Interviewer: The target is a DinB-like domain-containing protein from an unclassified Streptomyces.

Target sequence: MTDTQREDPAEAVTAMVGHVLDLAATWTAWDGRPVRADDRVYTPHKAIRRVADHLVDHLAELEARLVGEEPLPDHWHASATTTEADLAPFTQDDLDEARSRLTRLARIWANRLGALTDDQLDRSPGEGWSFRELALHLRGSTYYADAVGKAS

Starting binder: SKKTYEQAKESRERLDALKAEAEEAVSTGKLTPVKKLILEDALNHIARQLKKDIKYARKKAEAGDEEAKKQLKIMLELQKTVKSVLDEILKQ

Backbone model:
Amino acid sequence: MTDTQREDPAEAVTAMVGHVLDLAATWTAWDGRPVRADDRVYTPHKAIRRVADHLVDHLAELEARLVGEEPLPDHWHASATTTEADLAPFTQDDLDEARSRLTRLARIWANRLGALTDDQLDRSPGEGWSFRELALHLRGSTYYADAVGKAS
Amino acid sequence: SKKTYEQAKESRERLDALKAEAEEAVSTGKLTPVKKLILEDALNHIARQLKKDIKYARKKAEAGDEEAKKQLKIMLELQKTVKSVLDEILKQ
């Protein structure tokens, strides 16, 4: 009897980062024009920043909860809106940095999630998400990269 | 679900700052296309959050919640301010 039919949260995070980086590989050909999606503005830099911020902020939340500490307030407000740095061209150096940063974050997430028991993953915090739900929520971070789409 | 009234308070504080920045840029003739885009995106973000917060507060106010009635009035004024600032920068 298998108990693996529940979605694997580590695989979900790894797959999300893979999808983002596949799109990011096309962004060295981006024409420099911000993309408007649902009255929001997206660029290659903004997409990478939004994905990375979500991975970092939720990892910090998970780590704090594991030791019984109150999570720090997330930096959501600054992350949600477009900055001048977001408007810069997306160079090969930027792609190399995005690959390095996001791959390391995905590995940290996968290792942490793989070290937790099913009880730890599924424990309800009362309000908010269990750790499994939080990891699966991170799949939604593909939205930021999908909004930019392929650059060719 | 997030604490709606705390979110609305944060939106108010950010709107005050964005309004001041927009007014200075317009009055000094320094509203560049880049600054206009950044301000527009930030203001649209606040507008979206206010729409959700107003929906929540209106439901509670209709059920007789006195704090929700107070907050709804504040949120509706903030919504008017967002629209006013957006309209001004988009004219430029």

All structures and binding effects here are computed predictions, not measurements.

Would E6->Q + H45->D + V82->L change how the binder holds the target?

Designer: No, predicted binding is essentially the same, so the starting design remains the running best. On binder helix 2, D45 rests against target T81 as histidine did and adds a hydrogen bond to target H77. Binder N44 gains a bond to the target's D39 backbone, while binder A42 loses its contact with T81. Binder positions 6 and 82 make no steady contact.

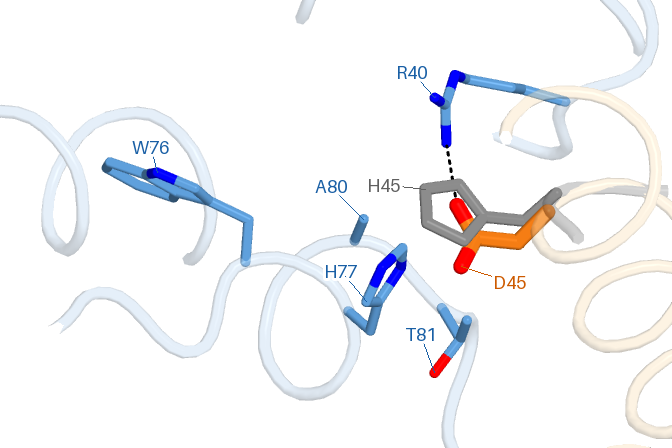
Binder H45->D near target H77 and T81, with the old side chain gray, the new one orange and target residues blue. Here and below, any dashes link polar atoms that lie close in one sampled model; the text counts only contacts that most of the models share.

Interviewer: Rank K2->R against the running best: which binds more strongly?

Designer: Neither; they look equivalent in the prediction, and K2 stays. This helix 1 position keeps its positive charge, and neither side chain engages the target.

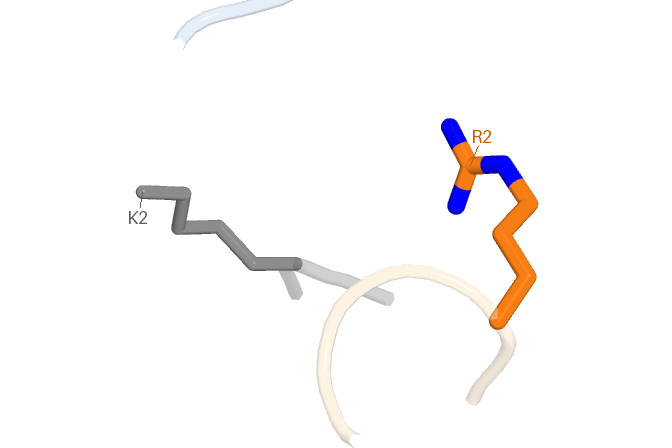
Binder K2->R, with the old binder laid onto the new pose and no target residue close enough to draw.

Interviewer: Does E10->D + L37->F + I38->Q improve binding, or is it a liability?

Designer: It's a large predicted liability, leaving no reliable bound arrangement. Binder L37 and I38 had rested against target P34 and E84 respectively, while binder E10 only grazed target H77. A bulky ring and a polar amide may spoil that packing, but the mutations' effects can't be separated.

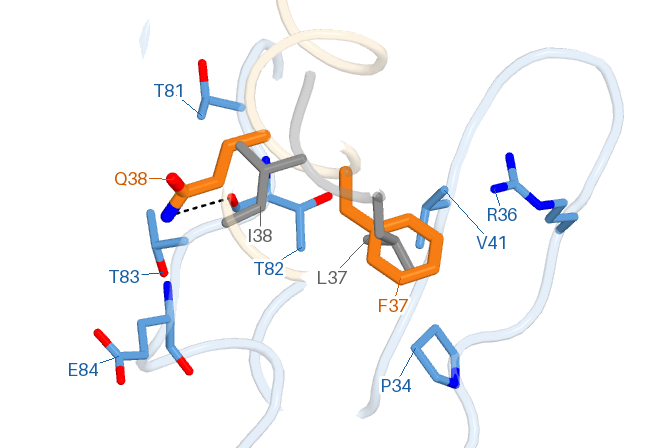
Binder L37->F + I38->Q near target P34, V41 and E84.

Interviewer: True or false: V34->T + E40->Y + D41->Q would boost affinity.

Designer: False; predicted affinity falls sharply, and the binder can't be placed with confidence. In the running best, binder E40 forms a salt bridge with target R36. Binder D41 forms one with target K46 and hydrogen-bonds to the target's V41 and T82 backbone and T82 side chain. Losing these acids probably matters more than changing the peripheral binder V34.

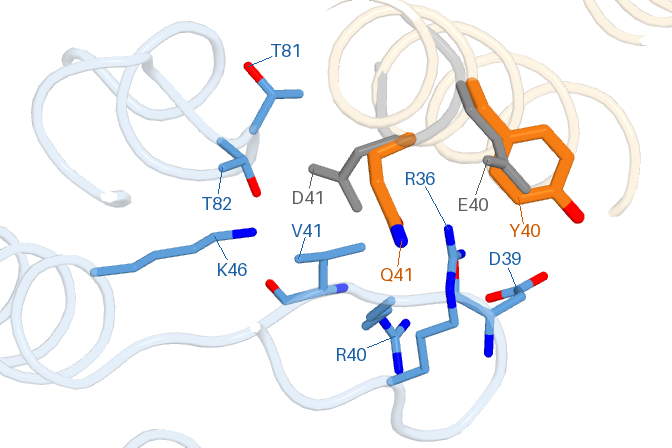
Binder E40->Y + D41->Q, laid onto the earlier pose, near target R36, K46 and T82.

Interviewer: Does E40->Y + D41->H impair binding?

Designer: Yes, modelled binding is severely impaired, again without a dependable pose. With binder V34 untouched, replacing the two acids is enough. Neither ring carries a negative charge, and histidine probably fits poorly among the short aspartate's hydrogen-bond partners.

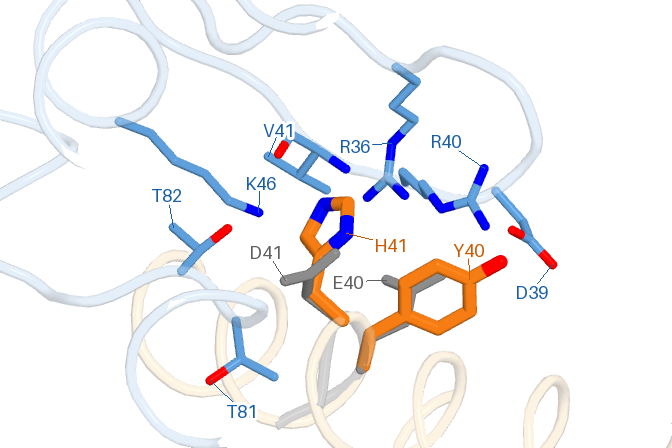
Binder E40->Y + D41->H, laid onto the earlier pose, near target R36, V41 and K46.

Interviewer: Is it correct to say that S11->A + V34->A outperforms the running best?

Designer: Correct; it is predicted to bind better and becomes the running best. Binder S11, on helix 1, had no steady contact, but alanine settles against target W76, as binder R14 and I46 now do. A small nonpolar group plausibly suits that aromatic ring. Binder A34 only brushes target L87, where valine also brushed E84. Either mutation could contribute.

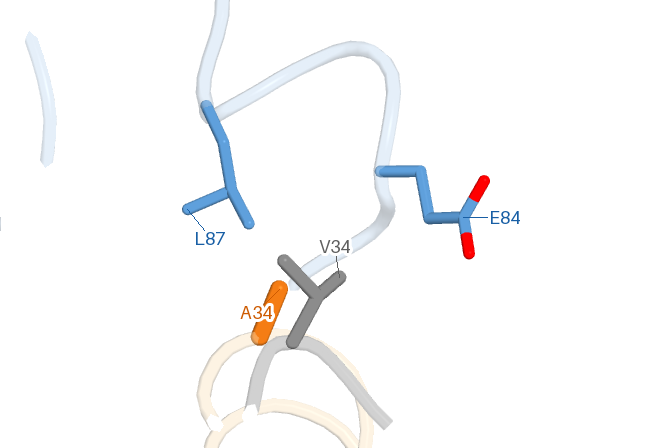
Binder V34->A beside target E84 and L87.

Interviewer: Would K60->E + V85->L + K91->N make any difference to binding?

Designer: Yes, it is expected to bind more strongly, and all three carry forward. None of these positions, on helices 2 and 3, steadily touches the target before or after. Elsewhere, binder K35 gains a salt bridge with target E84, and binder D53 a hydrogen bond to target H75. The contacts don't explain how the mutations bring this about.

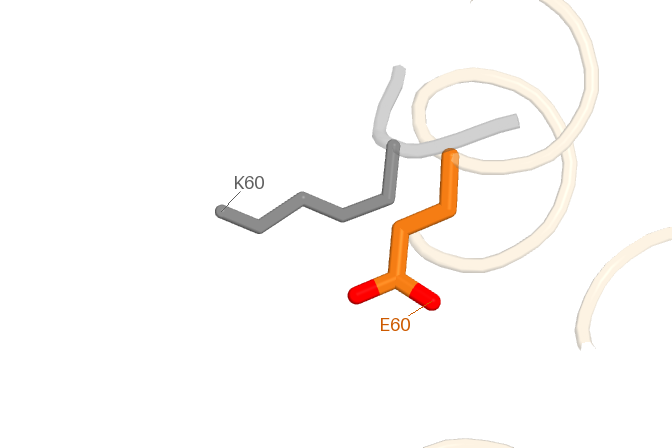
Binder K60->E, with no target residue close enough to draw.

Interviewer: Which binds more strongly, L37->K or the running best?

Designer: The running best, by a wide predicted margin. Binder L37 lies against target P34 and V41, whereas the lysine variant finds no convincing pose. Those nonpolar side chains presumably offer a charged group little in return for the water it must shed.

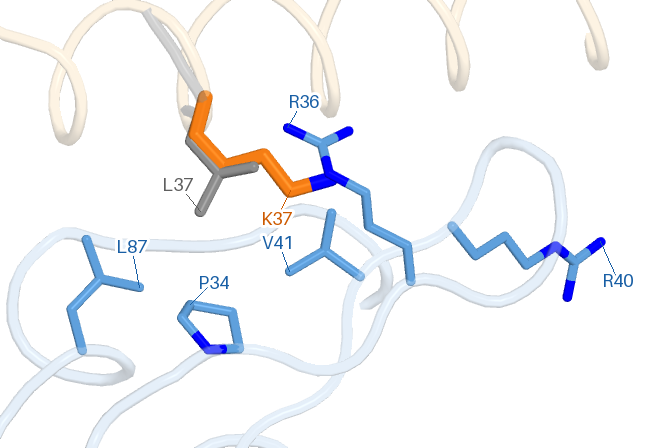
Binder L37->K, laid onto the earlier pose, near target P34, R36 and V41.

Interviewer: Is R14->Y + A34->Y + H45->D an improvement or a liability?

Designer: A serious liability, by prediction. Binder Y14 keeps arginine's contact with target W76 and bonds to target T81, and binder Y34 leans on target L87. But binder D45 gives up histidine's bonds to the target's W76 and H77 backbone and pairs with target R40, while binder N44 and R48 lose contacts with target D39. H45->D was tolerated in an earlier variant, before histidine made those bonds, so either context or the tyrosines could account for the drop.

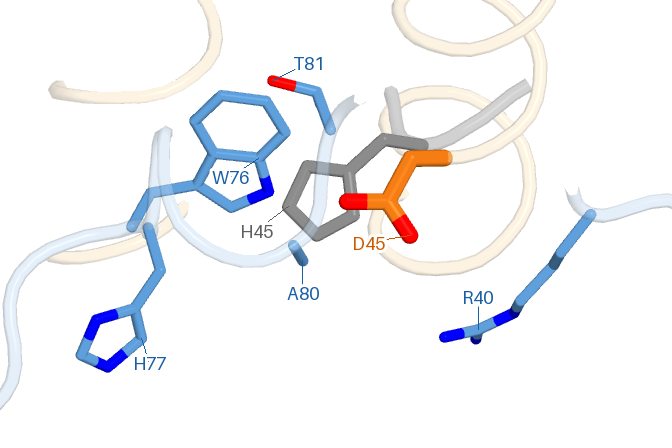
Binder H45->D among target R40, W76, H77 and T81.

Interviewer: True or false: A11->P + Q49->M + D53->N would raise affinity.

Designer: False; computed affinity goes down. Binder M49 still touches target W76 but lacks glutamine's bond to the target's H75 backbone, and binder N53 drops aspartate's bond to that same histidine. Binder P11 loses a light touch on W76 and may distort helix 1. Any of these could matter.

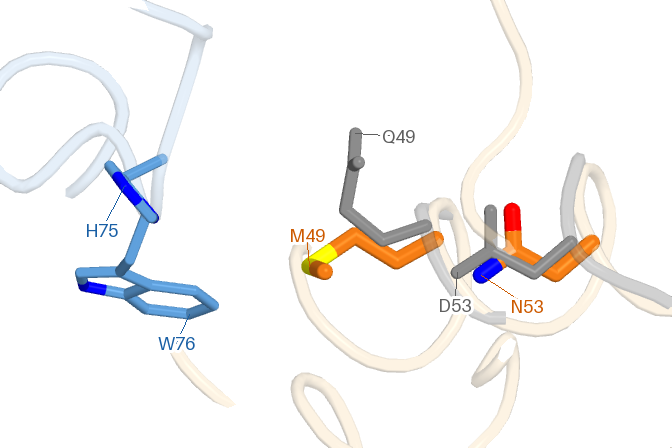
Binder Q49->M + D53->N beside target H75 and W76.

Interviewer: Does A11->V + R14->G + A34->R impair binding?

Designer: Yes, predicted binding is weaker. Binder R34 reaches beyond alanine to pair with target E84 and lie against L87, but binder positions 11 and 14 both lose target W76. Binder I38 and D53 also let go of target T83 and H75 respectively. The new salt bridge apparently can't compensate.

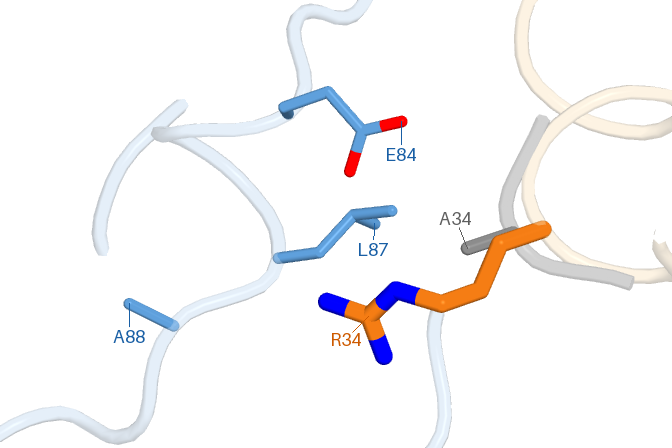
Binder A34->R near target E84, L87 and A88.

Interviewer: Is it correct that E10->D + D41->R + D53->S outperforms the running best?

Designer: Incorrect; it badly underperforms in the prediction, with no trustworthy placement. Binder E10 had touched target W76, and binder D53 had bonded to target H75. The likeliest culprit, though not isolated, is binder R41, which puts a long, positive side chain where aspartate paired with target K46.

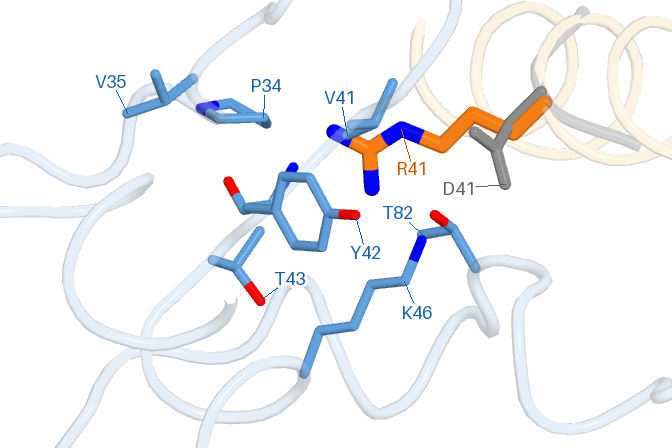
Binder D41->R, laid onto the earlier pose, near target V41, K46 and T82.

Interviewer: Would L37->Q bind any differently from the running best?

Designer: Yes, far more weakly, as modelled. Binder Q37 keeps leucine's contact with target P34 but loses target V41, and binder H45 loses its bond to the target's H77 backbone. Since neutral glutamine fares badly as well as lysine, this spot seems to need a nonpolar side chain.

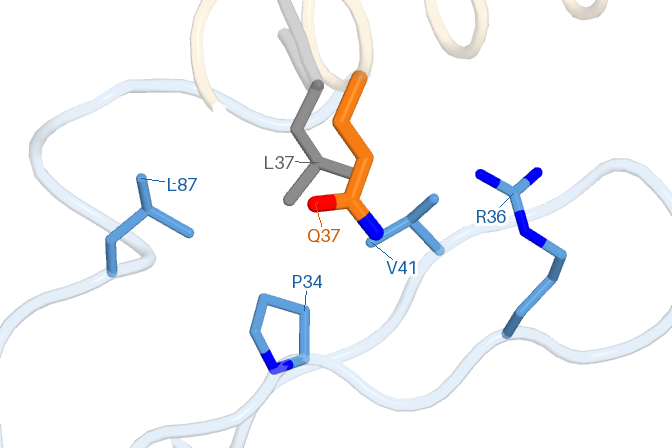
Binder L37->Q near target P34 and V41.

Interviewer: How does K35->A + E40->K rank against the running best?

Designer: The running best is predicted to bind far more strongly, and the variant has no reliable pose. The mutations remove the salt bridges from binder K35 to target E84 and from binder E40 to target R36. The new lysine may also repel that arginine.

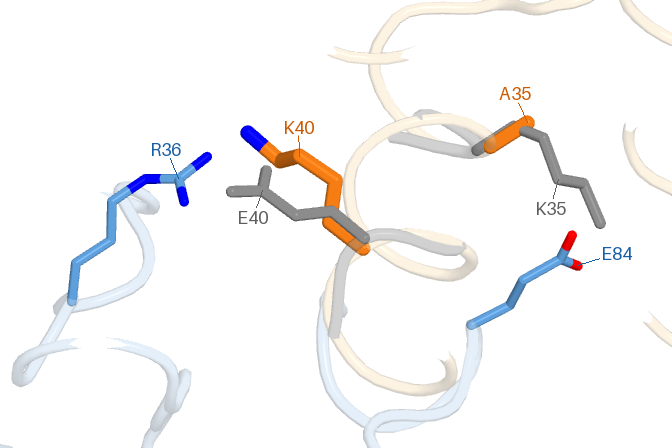
Binder K35->A + E40->K, laid onto the earlier pose, near target E84 and R36.

Interviewer: Does I46->A improve binding, or is it a liability?

Designer: It improves predicted binding and becomes the running best. On binder helix 2, alanine meets target W76 as isoleucine did, perhaps leaving the ring more room, though the contacts don't establish why it helps. Binder K35 loses its salt bridge with target E84, suggesting that pair is dispensable.

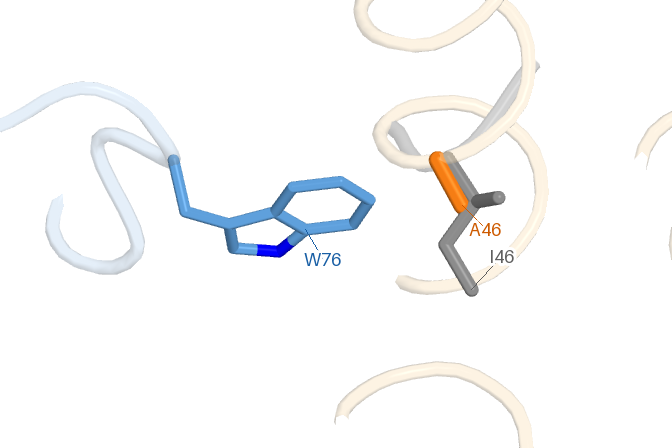
Binder I46->A beside target W76.

Interviewer: True or false: A11->Y + R48->E would boost affinity.

Designer: False; expected affinity drops. Binder Y11 touches target W76, as alanine did, but binder Q49 loses that contact, possibly through crowding. Binder E48 turns a like-charge encounter with target R40 into a salt bridge, yet forfeits arginine's salt bridge and backbone hydrogen bond with target D39. New links from binder D41 to target R40 and binder N44 to target D39 don't rescue it.

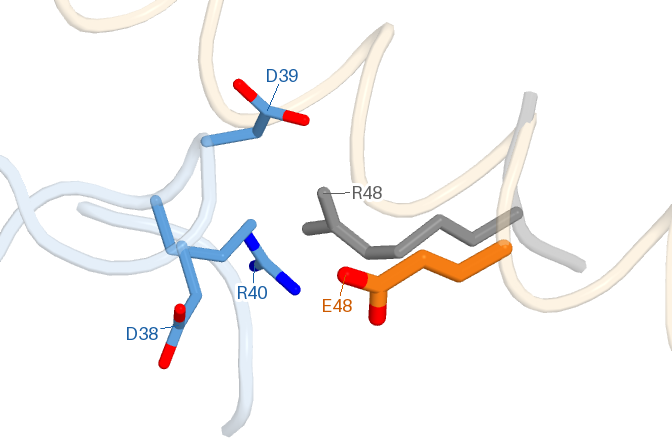
Binder R48->E near target D38, D39 and R40.

Interviewer: Which design is best overall?

Designer: The one carrying S11->A + V34->A + I46->A + K60->E + V85->L + K91->N. It is predicted to bind far better than the start, with a confidently modelled interface.

Final binder: SKKTYEQAKEARERLDALKAEAEEAVSTGKLTPAKKLILEDALNHAARQLKKDIKYARKEAEAGDEEAKKQLKIMLELQKTVKSLLDEILNQ

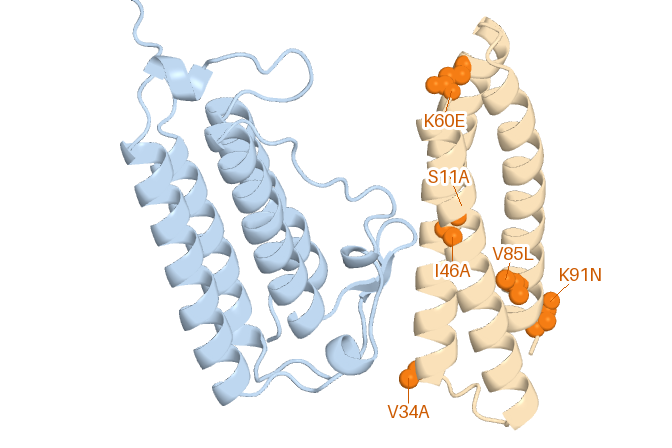
The whole final complex, with the target pale blue, the binder pale orange and side chains that differ from the start as orange spheres.

Interviewer: What does this target want from a binder?

Designer: The predictions favor an interface carried by binder helix 2, with nonpolar L37 against target P34 and V41, and acids at binder 40 and 41 facing target R36 and K46. Around target W76, they favor small alanines at binder 11 and 46, with binder R14 alongside.

On evidence from combined mutations only, they also favor keeping binder I38 against target T83, E84 and L87, binder R48 paired with target D39, and binder H45, Q49 and D53 hydrogen-bonding to the target's H75 to H77 loop.

They disfavor polar residues at binder 37, replacing the acid pair, and giving up established hydrogen bonds for a new salt bridge.